Student: Which surface does this minibinder cover? The target is a probable poly(glycerol-phosphate) alpha-glucosyltransferase from Capnocytophaga ochracea, possibly just one domain of it.

Target sequence: MLCEAYKDELTQALQLTDNHKLKAISTPIPSVSTPYSFQKENVLLYVGRMSYKDKRVDRLVSIWEMIYEQFPDWQFFLVGDGKELPKLRAMVEERSLPRITFVGKTDDIYPYYNKAAIFCLSSQMEGQGTVLMEAQQAGVIPIAFDCSAGVRGILAPNGVNGILVKPFDMNDYAHQLSELMHNASLRNKIQQNILPKANDYSIETIVKQWDELFKTIL

Starting binder: QSRLVILERFSKREKAMNELLKRLKERLKRYEKRGKASKKKVKKMIDKTEKVVDKELKQLKAKAIADLSN

Predicted structure:
Amino acid sequence: MLCEAYKDELTQALQLTDNHKLKAISTPIPSVSTPYSFQKENVLLYVGRMSYKDKRVDRLVSIWEMIYEQFPDWQFFLVGDGKELPKLRAMVEERSLPRITFVGKTDDIYPYYNKAAIFCLSSQMEGQGTVLMEAQQAGVIPIAFDCSAGVRGILAPNGVNGILVKPFDMNDYAHQLSELMHNASLRNKIQQNILPKANDYSIETIVKQWDELFKTIL
Amino acid sequence: QSRLVILERFSKREKAMNELLKRLKERLKRYEKRGKASKKKVKKMIDKTEKVVDKELKQLKAKAIADLSN
């Protein structure tokens, strides 16, 4: 949270007894040069390291195992590399899970973001959660466990800018993911909310938010 | 190639954070120039804002290094 250093000054200047209503100011996310399609396919996406300690991509394999039979027209692409990749591939093979692909490293991530409807994150630990902002920038609906103040700042309130799942309830994650996958009207509504949000991460918008903060405490 | 993608992403994020700091310092200096804040208060706020951006840049760099050492 970039504005945390000013939390006390804001609380005093606004005469607050409770500062839970103070908004975080995100880091700026660079705009992309090639626009994304808003016409998404039935594709789930993960992009990131294959690390057990923080990313827990094994949870995404387990979640897919819980739901894949209900969704024969959906695919799950998991893009990235890391120490857990061979184990994750073995899990998929041993469990005979269809329509889930560990892509590995790629030179071009754009086609995956362009096609995907939903970005799935099951991390144990996240910093700011900028991968969720990048998903929103691409019109891909993020779903994640509420594992950090950063993730909460991006996705709260639940159901508006994405789906925020109580950590670490795997059954609730699978349930809320399934609801997104079943309901194209819900996906369209959330997508409409998150596309303008990409402008919220522009340097121009972030500078304006900081300027309002400065005006408040001067 | 994956190393190049990681380095390019870090570079773009670093550039955006440095531009943010530049613009924030310009805004704070403008308040001083317009008499909306004392020189001492503006200096203190610039120093605090620099620390915020530096902390984020250090975290960003550490993440990029971790990704490269994969």

Tutor: The binder's two helices cover a largely hydrophobic stretch of the target's C-terminal helix, including Val207, Trp210 and Phe214, along with Leu2, Tyr6 and the loop around Pro28 and Pro30. Charged target residues such as Arg49, Glu134 and Asp211 offer salt bridges. Every structure and every verdict on binding here comes from computation, not measurement. The starting binder is our initial template, and any variant that improves on the template replaces it.

Student: What does Ala16→Phe/Glu19→Asp do?

Tutor: Predicted affinity falls sharply, and the binder cannot be placed reliably. In the template's first helix, Ala16 only grazes target Pro28, Pro30 and Ile203, while Glu19 rests on Ile203. A rigid ring may crowd that space, or the shorter, less helix-friendly aspartate may be to blame.

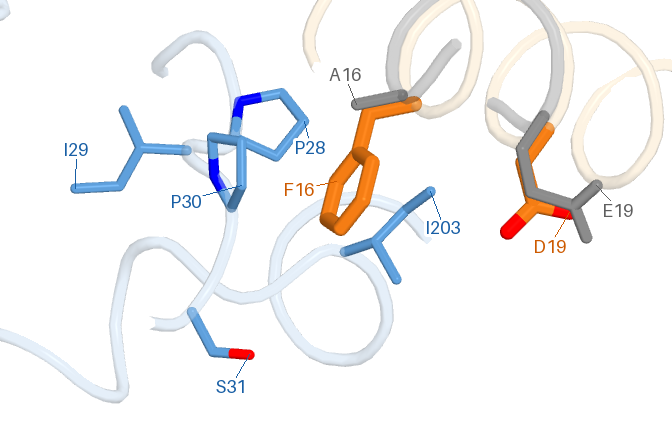
Ala16→Phe/Glu19→Asp near target Pro28, Pro30 and Ile203, with old side chains in gray, new ones in orange and target residues in blue. Each close-up shows one of several predicted models, with close polar atoms joined by dashes; a bond that most other predictions lack is treated as absent in the text.

Student: And Gln1→Met?

Tutor: This variant is expected to be a stronger binder, and it becomes the template. At the binder's N-terminus, glutamine hardly reaches target Asp107, whereas methionine settles against target Val47. The binder's Ser2 also gains a backbone-to-backbone hydrogen bond with target Thr106. A flexible, nonpolar side chain may help seat this end of the chain.

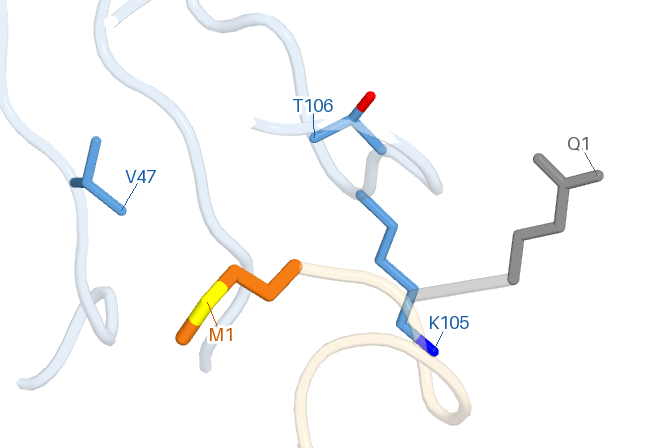
Gln1→Met near target Val47, Lys105 and Thr106, with the old binder laid onto the new pose.

Student: How does Asp67→Leu fare?

Tutor: The swap is predicted to be harmful. Late in the second helix, Asp67 forms a salt bridge with target Arg49. Leucine still touches the arginine but cannot pair with its charge, which probably costs it. Some distant contacts also go, including the binder's Met1 with target Val47.

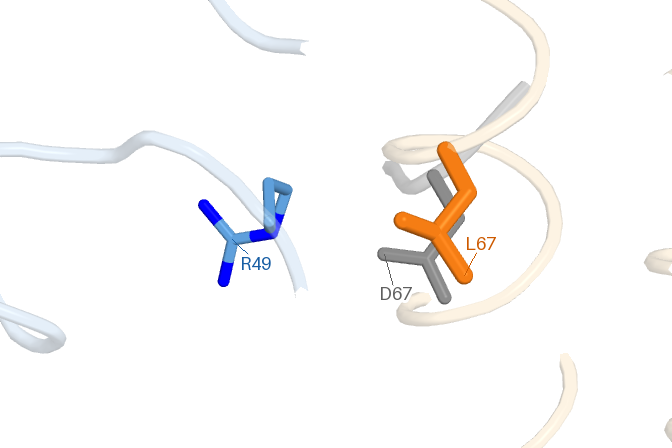
Asp67→Leu beside target Arg49.

Student: What about Met1→Leu/Leu28→Tyr?

Tutor: It is expected to be a much weaker binder. Leu1 still meets target Val47, and Tyr28, in the first helix, meets target Phe214 as leucine did. Nearby, however, the binder's Leu24, Tyr31 and Met45 lose contact with target Phe214, Lys215 and Ile217, respectively. The larger tyrosine may disturb this cluster, though the pair does not isolate it.

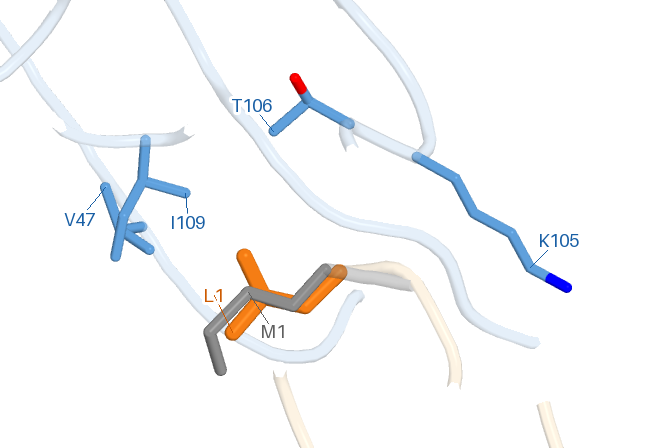
Met1→Leu near target Val47, Lys105, Thr106 and Ile109.

Student: What happens with Arg23→Glu/Leu24→Ile?

Tutor: Predicted affinity falls. Both positions lie in the first helix. Arg23 forms a salt bridge with target Glu204, and glutamate gives that up, bringing a like charge while still touching target Val207. Ile24 keeps leucine's contacts with target Trp210 and Phe214. The charge reversal is a plausible cause, but isoleucine's different branching could matter too.

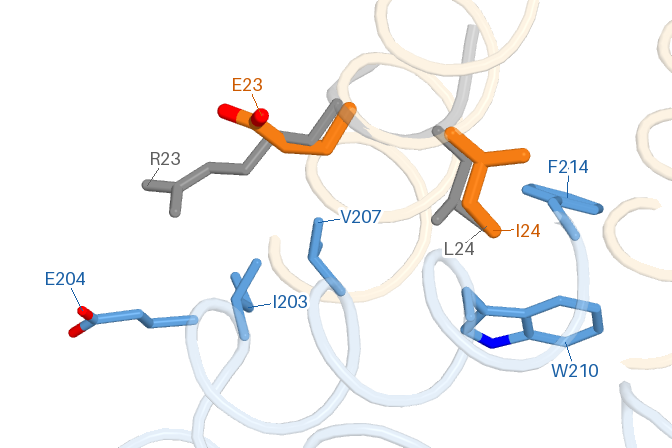
Arg23→Glu/Leu24→Ile facing target Glu204, Val207, Trp210 and Phe214.

Student: And Arg9→Asn/Leu28→Lys?

Tutor: The pair is predicted to be very harmful, leaving no dependable model of the complex. Asparagine lacks the charge and reach for Arg9's salt bridge from the first helix to target Glu134. Lysine puts a charge where Leu28 lies against target Phe214. Either could account for the result.

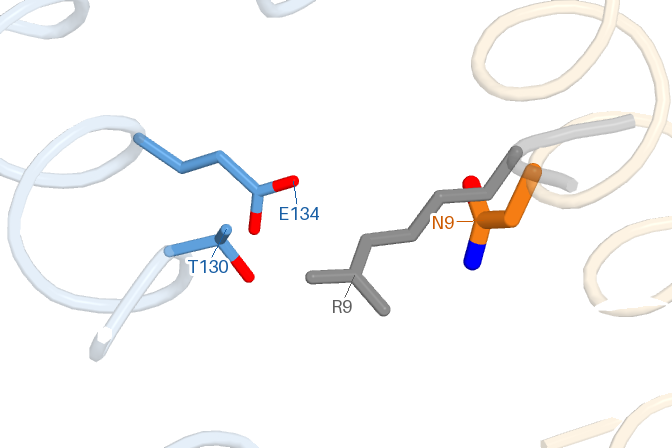
Arg9→Asn near target Thr130 and Glu134.

Student: What does Arg23→Phe give?

Tutor: A weaker binder is expected. The ring lies against target Ile203 and Val207, but the salt bridge to target Glu204 is gone. Added hydrophobic contact apparently does not replace what arginine offers here, though contacts also shift at the binder's N-terminus.

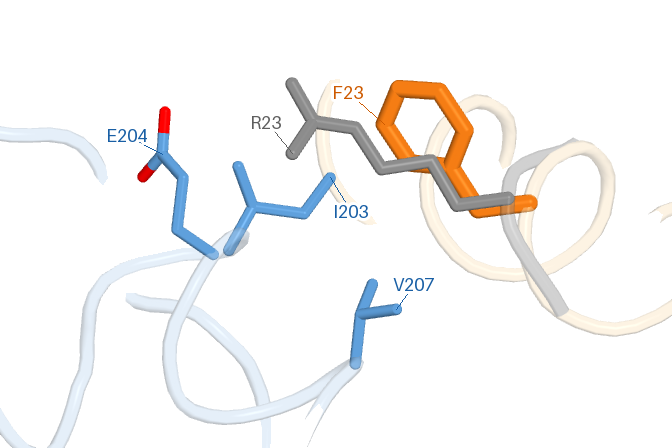
Arg23→Phe beside target Ile203, Glu204 and Val207.

Student: How about Ser2→Pro?

Tutor: Predicted affinity drops. In the binder's N-terminal loop, Ser2 hydrogen-bonds to target Asp107 and the backbone of target Thr106. Proline touches target Lys105 and Thr106 but makes none of those bonds. Having neither a hydroxyl nor a backbone NH, it seems poorly suited to this polar site.

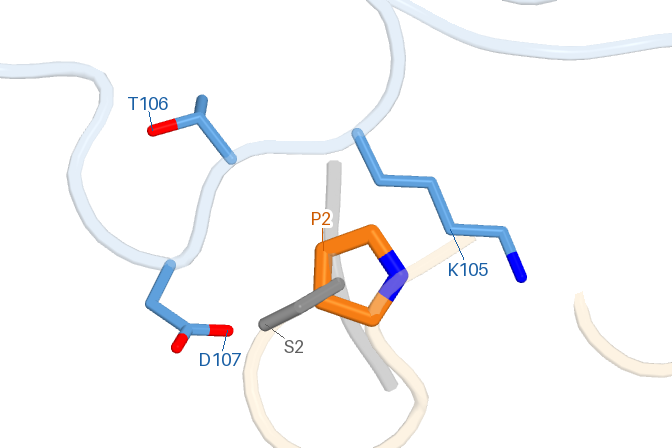
Ser2→Pro beside target Lys105, Thr106 and Asp107.

Student: And Leu24→Asp?

Tutor: Predicted affinity plunges, and no trustworthy pose emerges. Leu24 nestles against target Trp210 and Phe214. Aspartate would remove that hydrophobic contact and bring a water-seeking charge up against aromatic rings, a likely reason for so large a loss.

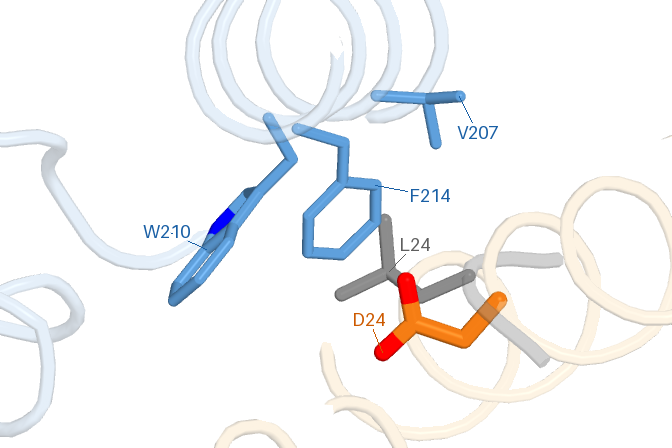
Leu24→Asp near target Val207, Trp210 and Phe214, with the variant laid onto the earlier design's pose.

Student: What comes of Ser2→Asn/Arg13→Gln?

Tutor: Together they are predicted to be harmful. Asn2 loses serine's hydrogen bonds and merely brushes the target's Lys105 to Asp107 loop. In the first helix, Arg13 lies along target Ile29, Pro30 and Thr130 and hydrogen-bonds to the threonine, while the shorter glutamine only skims target Pro30 and Glu134. Both sites loosen, so neither swap can be singled out.

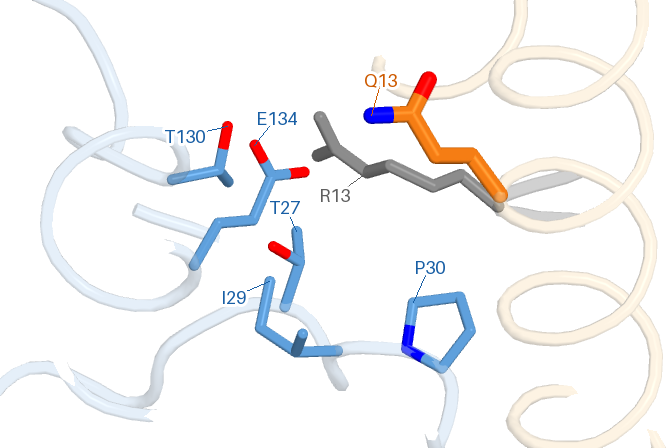
Arg13→Gln near target Ile29, Pro30, Thr130 and Glu134.

Student: And Lys12→Tyr/Ala16→Gly?

Tutor: This variant is expected to bind more weakly. In the first helix, Tyr12 keeps lysine's contact with target Pro30, reaches target Val32 and hydrogen-bonds to that loop's backbone. Yet Gly16 gives up the packing that alanine has with target Pro28 in this template, and the binder's Arg13 leaves target Pro30. Glycine also tends to destabilize helices, so its cost may outweigh the new bonds.

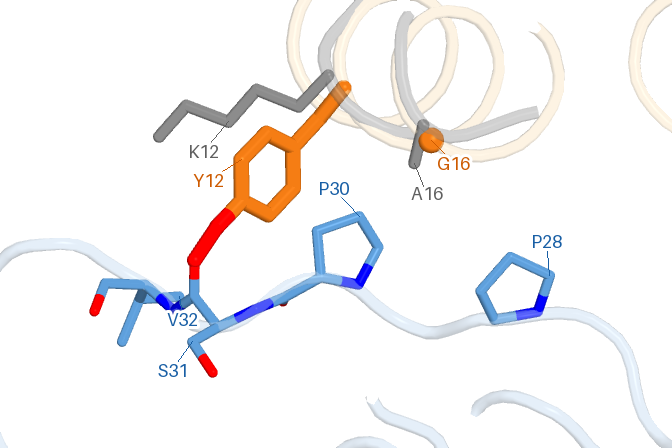
Lys12→Tyr/Ala16→Gly along target Pro28, Pro30, Ser31 and Val32.

Student: What about Ala16→Leu/Ala66→Lys?

Tutor: Predicted affinity rises, and both swaps enter the template. Where alanine packs only against target Pro28, Leu16 also reaches target Ile29, Pro30 and Ile203. In the second helix, Lys66 lies against target Arg49, which alanine scarcely touched, although this brings like charges together. Leucine filling a nonpolar gap is the likelier benefit, but it is not tested alone. The gain comes even though the binder's Met1 loses target Val47.

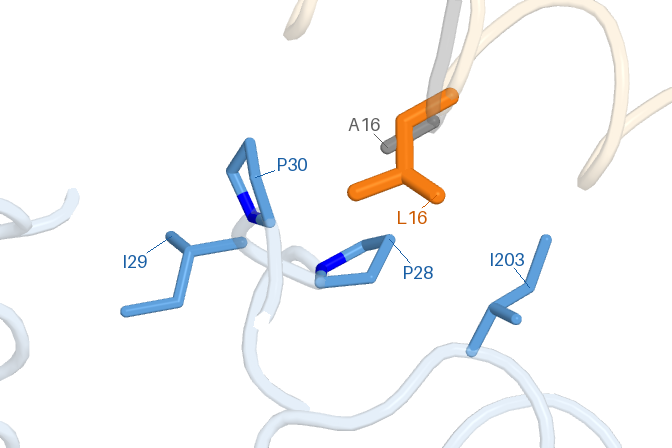
Ala16→Leu among target Pro28, Ile29, Pro30 and Ile203.

Student: How does Leu24→Phe do?

Tutor: It is expected to be a far weaker binder. Leu24 now touches target Val207, Trp210 and Phe214. Phenylalanine keeps Trp210 but trades the others for target Leu2, which the binder's Met17 no longer touches. This suggests that the site needs the right shape as well as hydrophobicity.

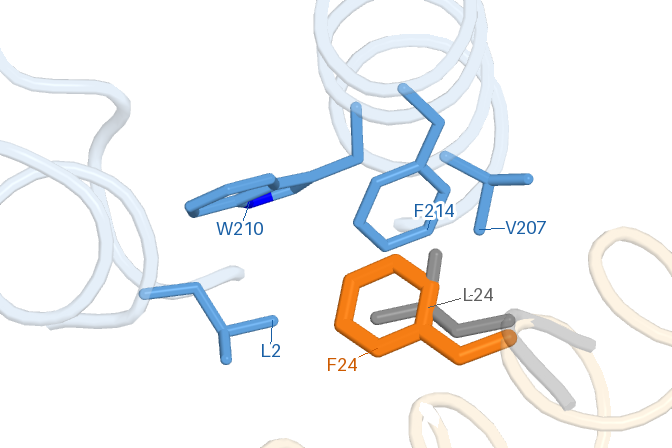
Leu24→Phe among target Leu2, Val207, Trp210 and Phe214.

Student: And Lys44→Glu?

Tutor: The swap is predicted to be harmless, with no clear gain, so the template keeps lysine. Neither side chain makes lasting contact with the target from this second-helix position, which probably explains the tolerance. The binder's Lys41 loses its hydrogen bond to the backbone of target Ile217 at no evident cost.

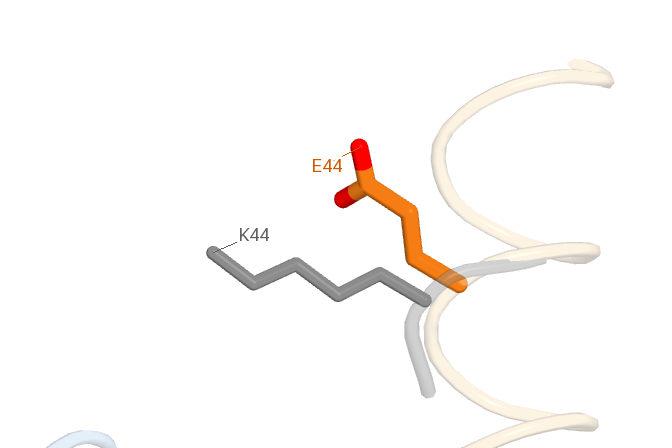
Lys44→Glu, with no target residue close enough to be drawn.

Student: What does Leu28→Asn/Met45→Leu do?

Tutor: Predicted affinity falls steeply. From the second helix, Met45 spans target Tyr6, Phe214, Ile217 and Leu218, and its backbone hydrogen-bonds to Tyr6. The shorter leucine retains only Phe214. Asn28 still touches target Phe214, but offers the ring a polar amide. Both swaps plausibly erode the same hydrophobic cluster.

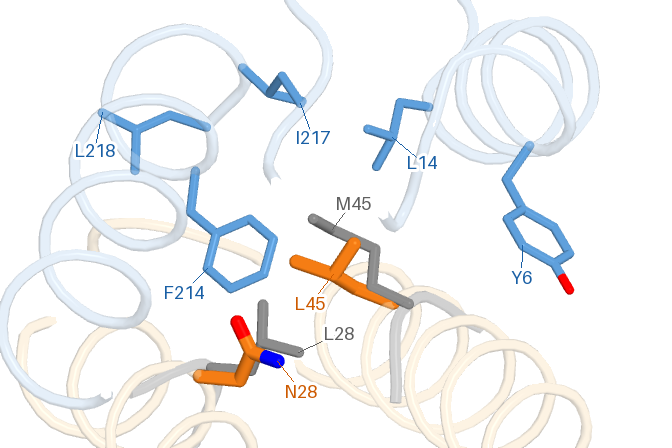
Leu28→Asn/Met45→Leu near target Tyr6, Phe214, Ile217 and Leu218.

Student: And Ser2→Ala/Leu24→His?

Tutor: These are predicted to be very harmful together. Ala2 loses serine's hydrogen bonds to target Thr106 and Asp107. His24 keeps target Trp210 and Phe214 and hydrogen-bonds to target Tyr6, but loses target Val207, while the binder's Met17 comes away from target Leu2 and Pro28. A polar ring may fit poorly here, though the serine swap could share the cost.

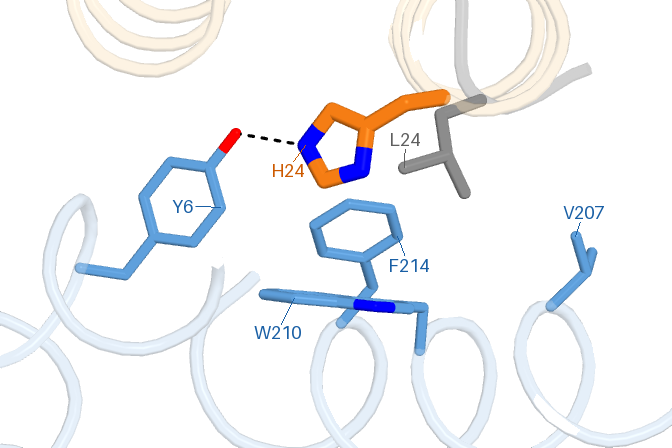
Leu24→His among target Tyr6, Val207, Trp210 and Phe214.

Student: Which design comes out best overall?

Tutor: The template carrying Gln1→Met/Ala16→Leu/Ala66→Lys. It is expected to be a much stronger binder than the starting design, and its interface is modelled with confidence.

Final binder: MSRLVILERFSKREKLMNELLKRLKERLKRYEKRGKASKKKVKKMIDKTEKVVDKELKQLKAKAIKDLSN

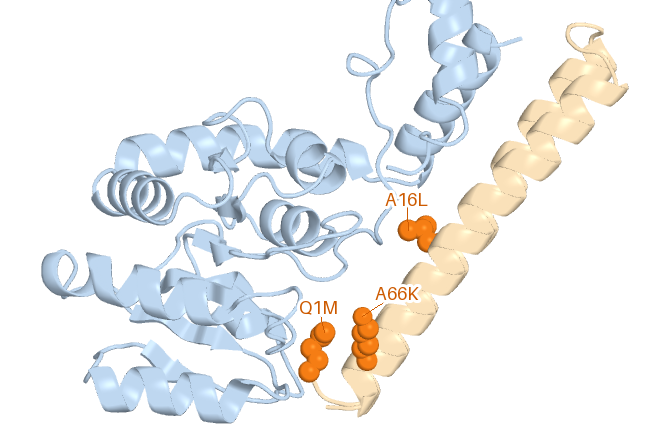
The whole final complex, with the target in pale blue, the binder in pale orange and side chains that differ from the start as orange spheres.

Student: So what does this target want from a binder?

Tutor: The predictions favor well-fitted nonpolar side chains against the target's C-terminal helix. The binder's Leu24 is the clearest case, since aspartate and phenylalanine each sharply lower predicted affinity on their own. Leu28 and Met45 complete the cluster around target Phe214, and Leu16 fills the space by the target's proline loop, though the evidence for these comes from paired swaps.

Around that core, the models favor the binder's Ser2 for hydrogen bonding to target Thr106 and Asp107, and an acidic residue at 67 for target Arg49. They also favor Met1 and Arg23, although their contacts with target Val47 and Glu204 are absent from the final model. With less certainty, they support arginines at binder positions 9 and 13, facing target Glu134 and Thr130. Binder position 44 tolerates either charge.

The predictions argue against a charge or bulky ring at binder position 24, proline at 2, and trading the charged residues at 23 or 67 for hydrophobic ones. More tentatively, they discourage polar residues at 28, a shorter side chain at 45, and glycine or phenylalanine at 16.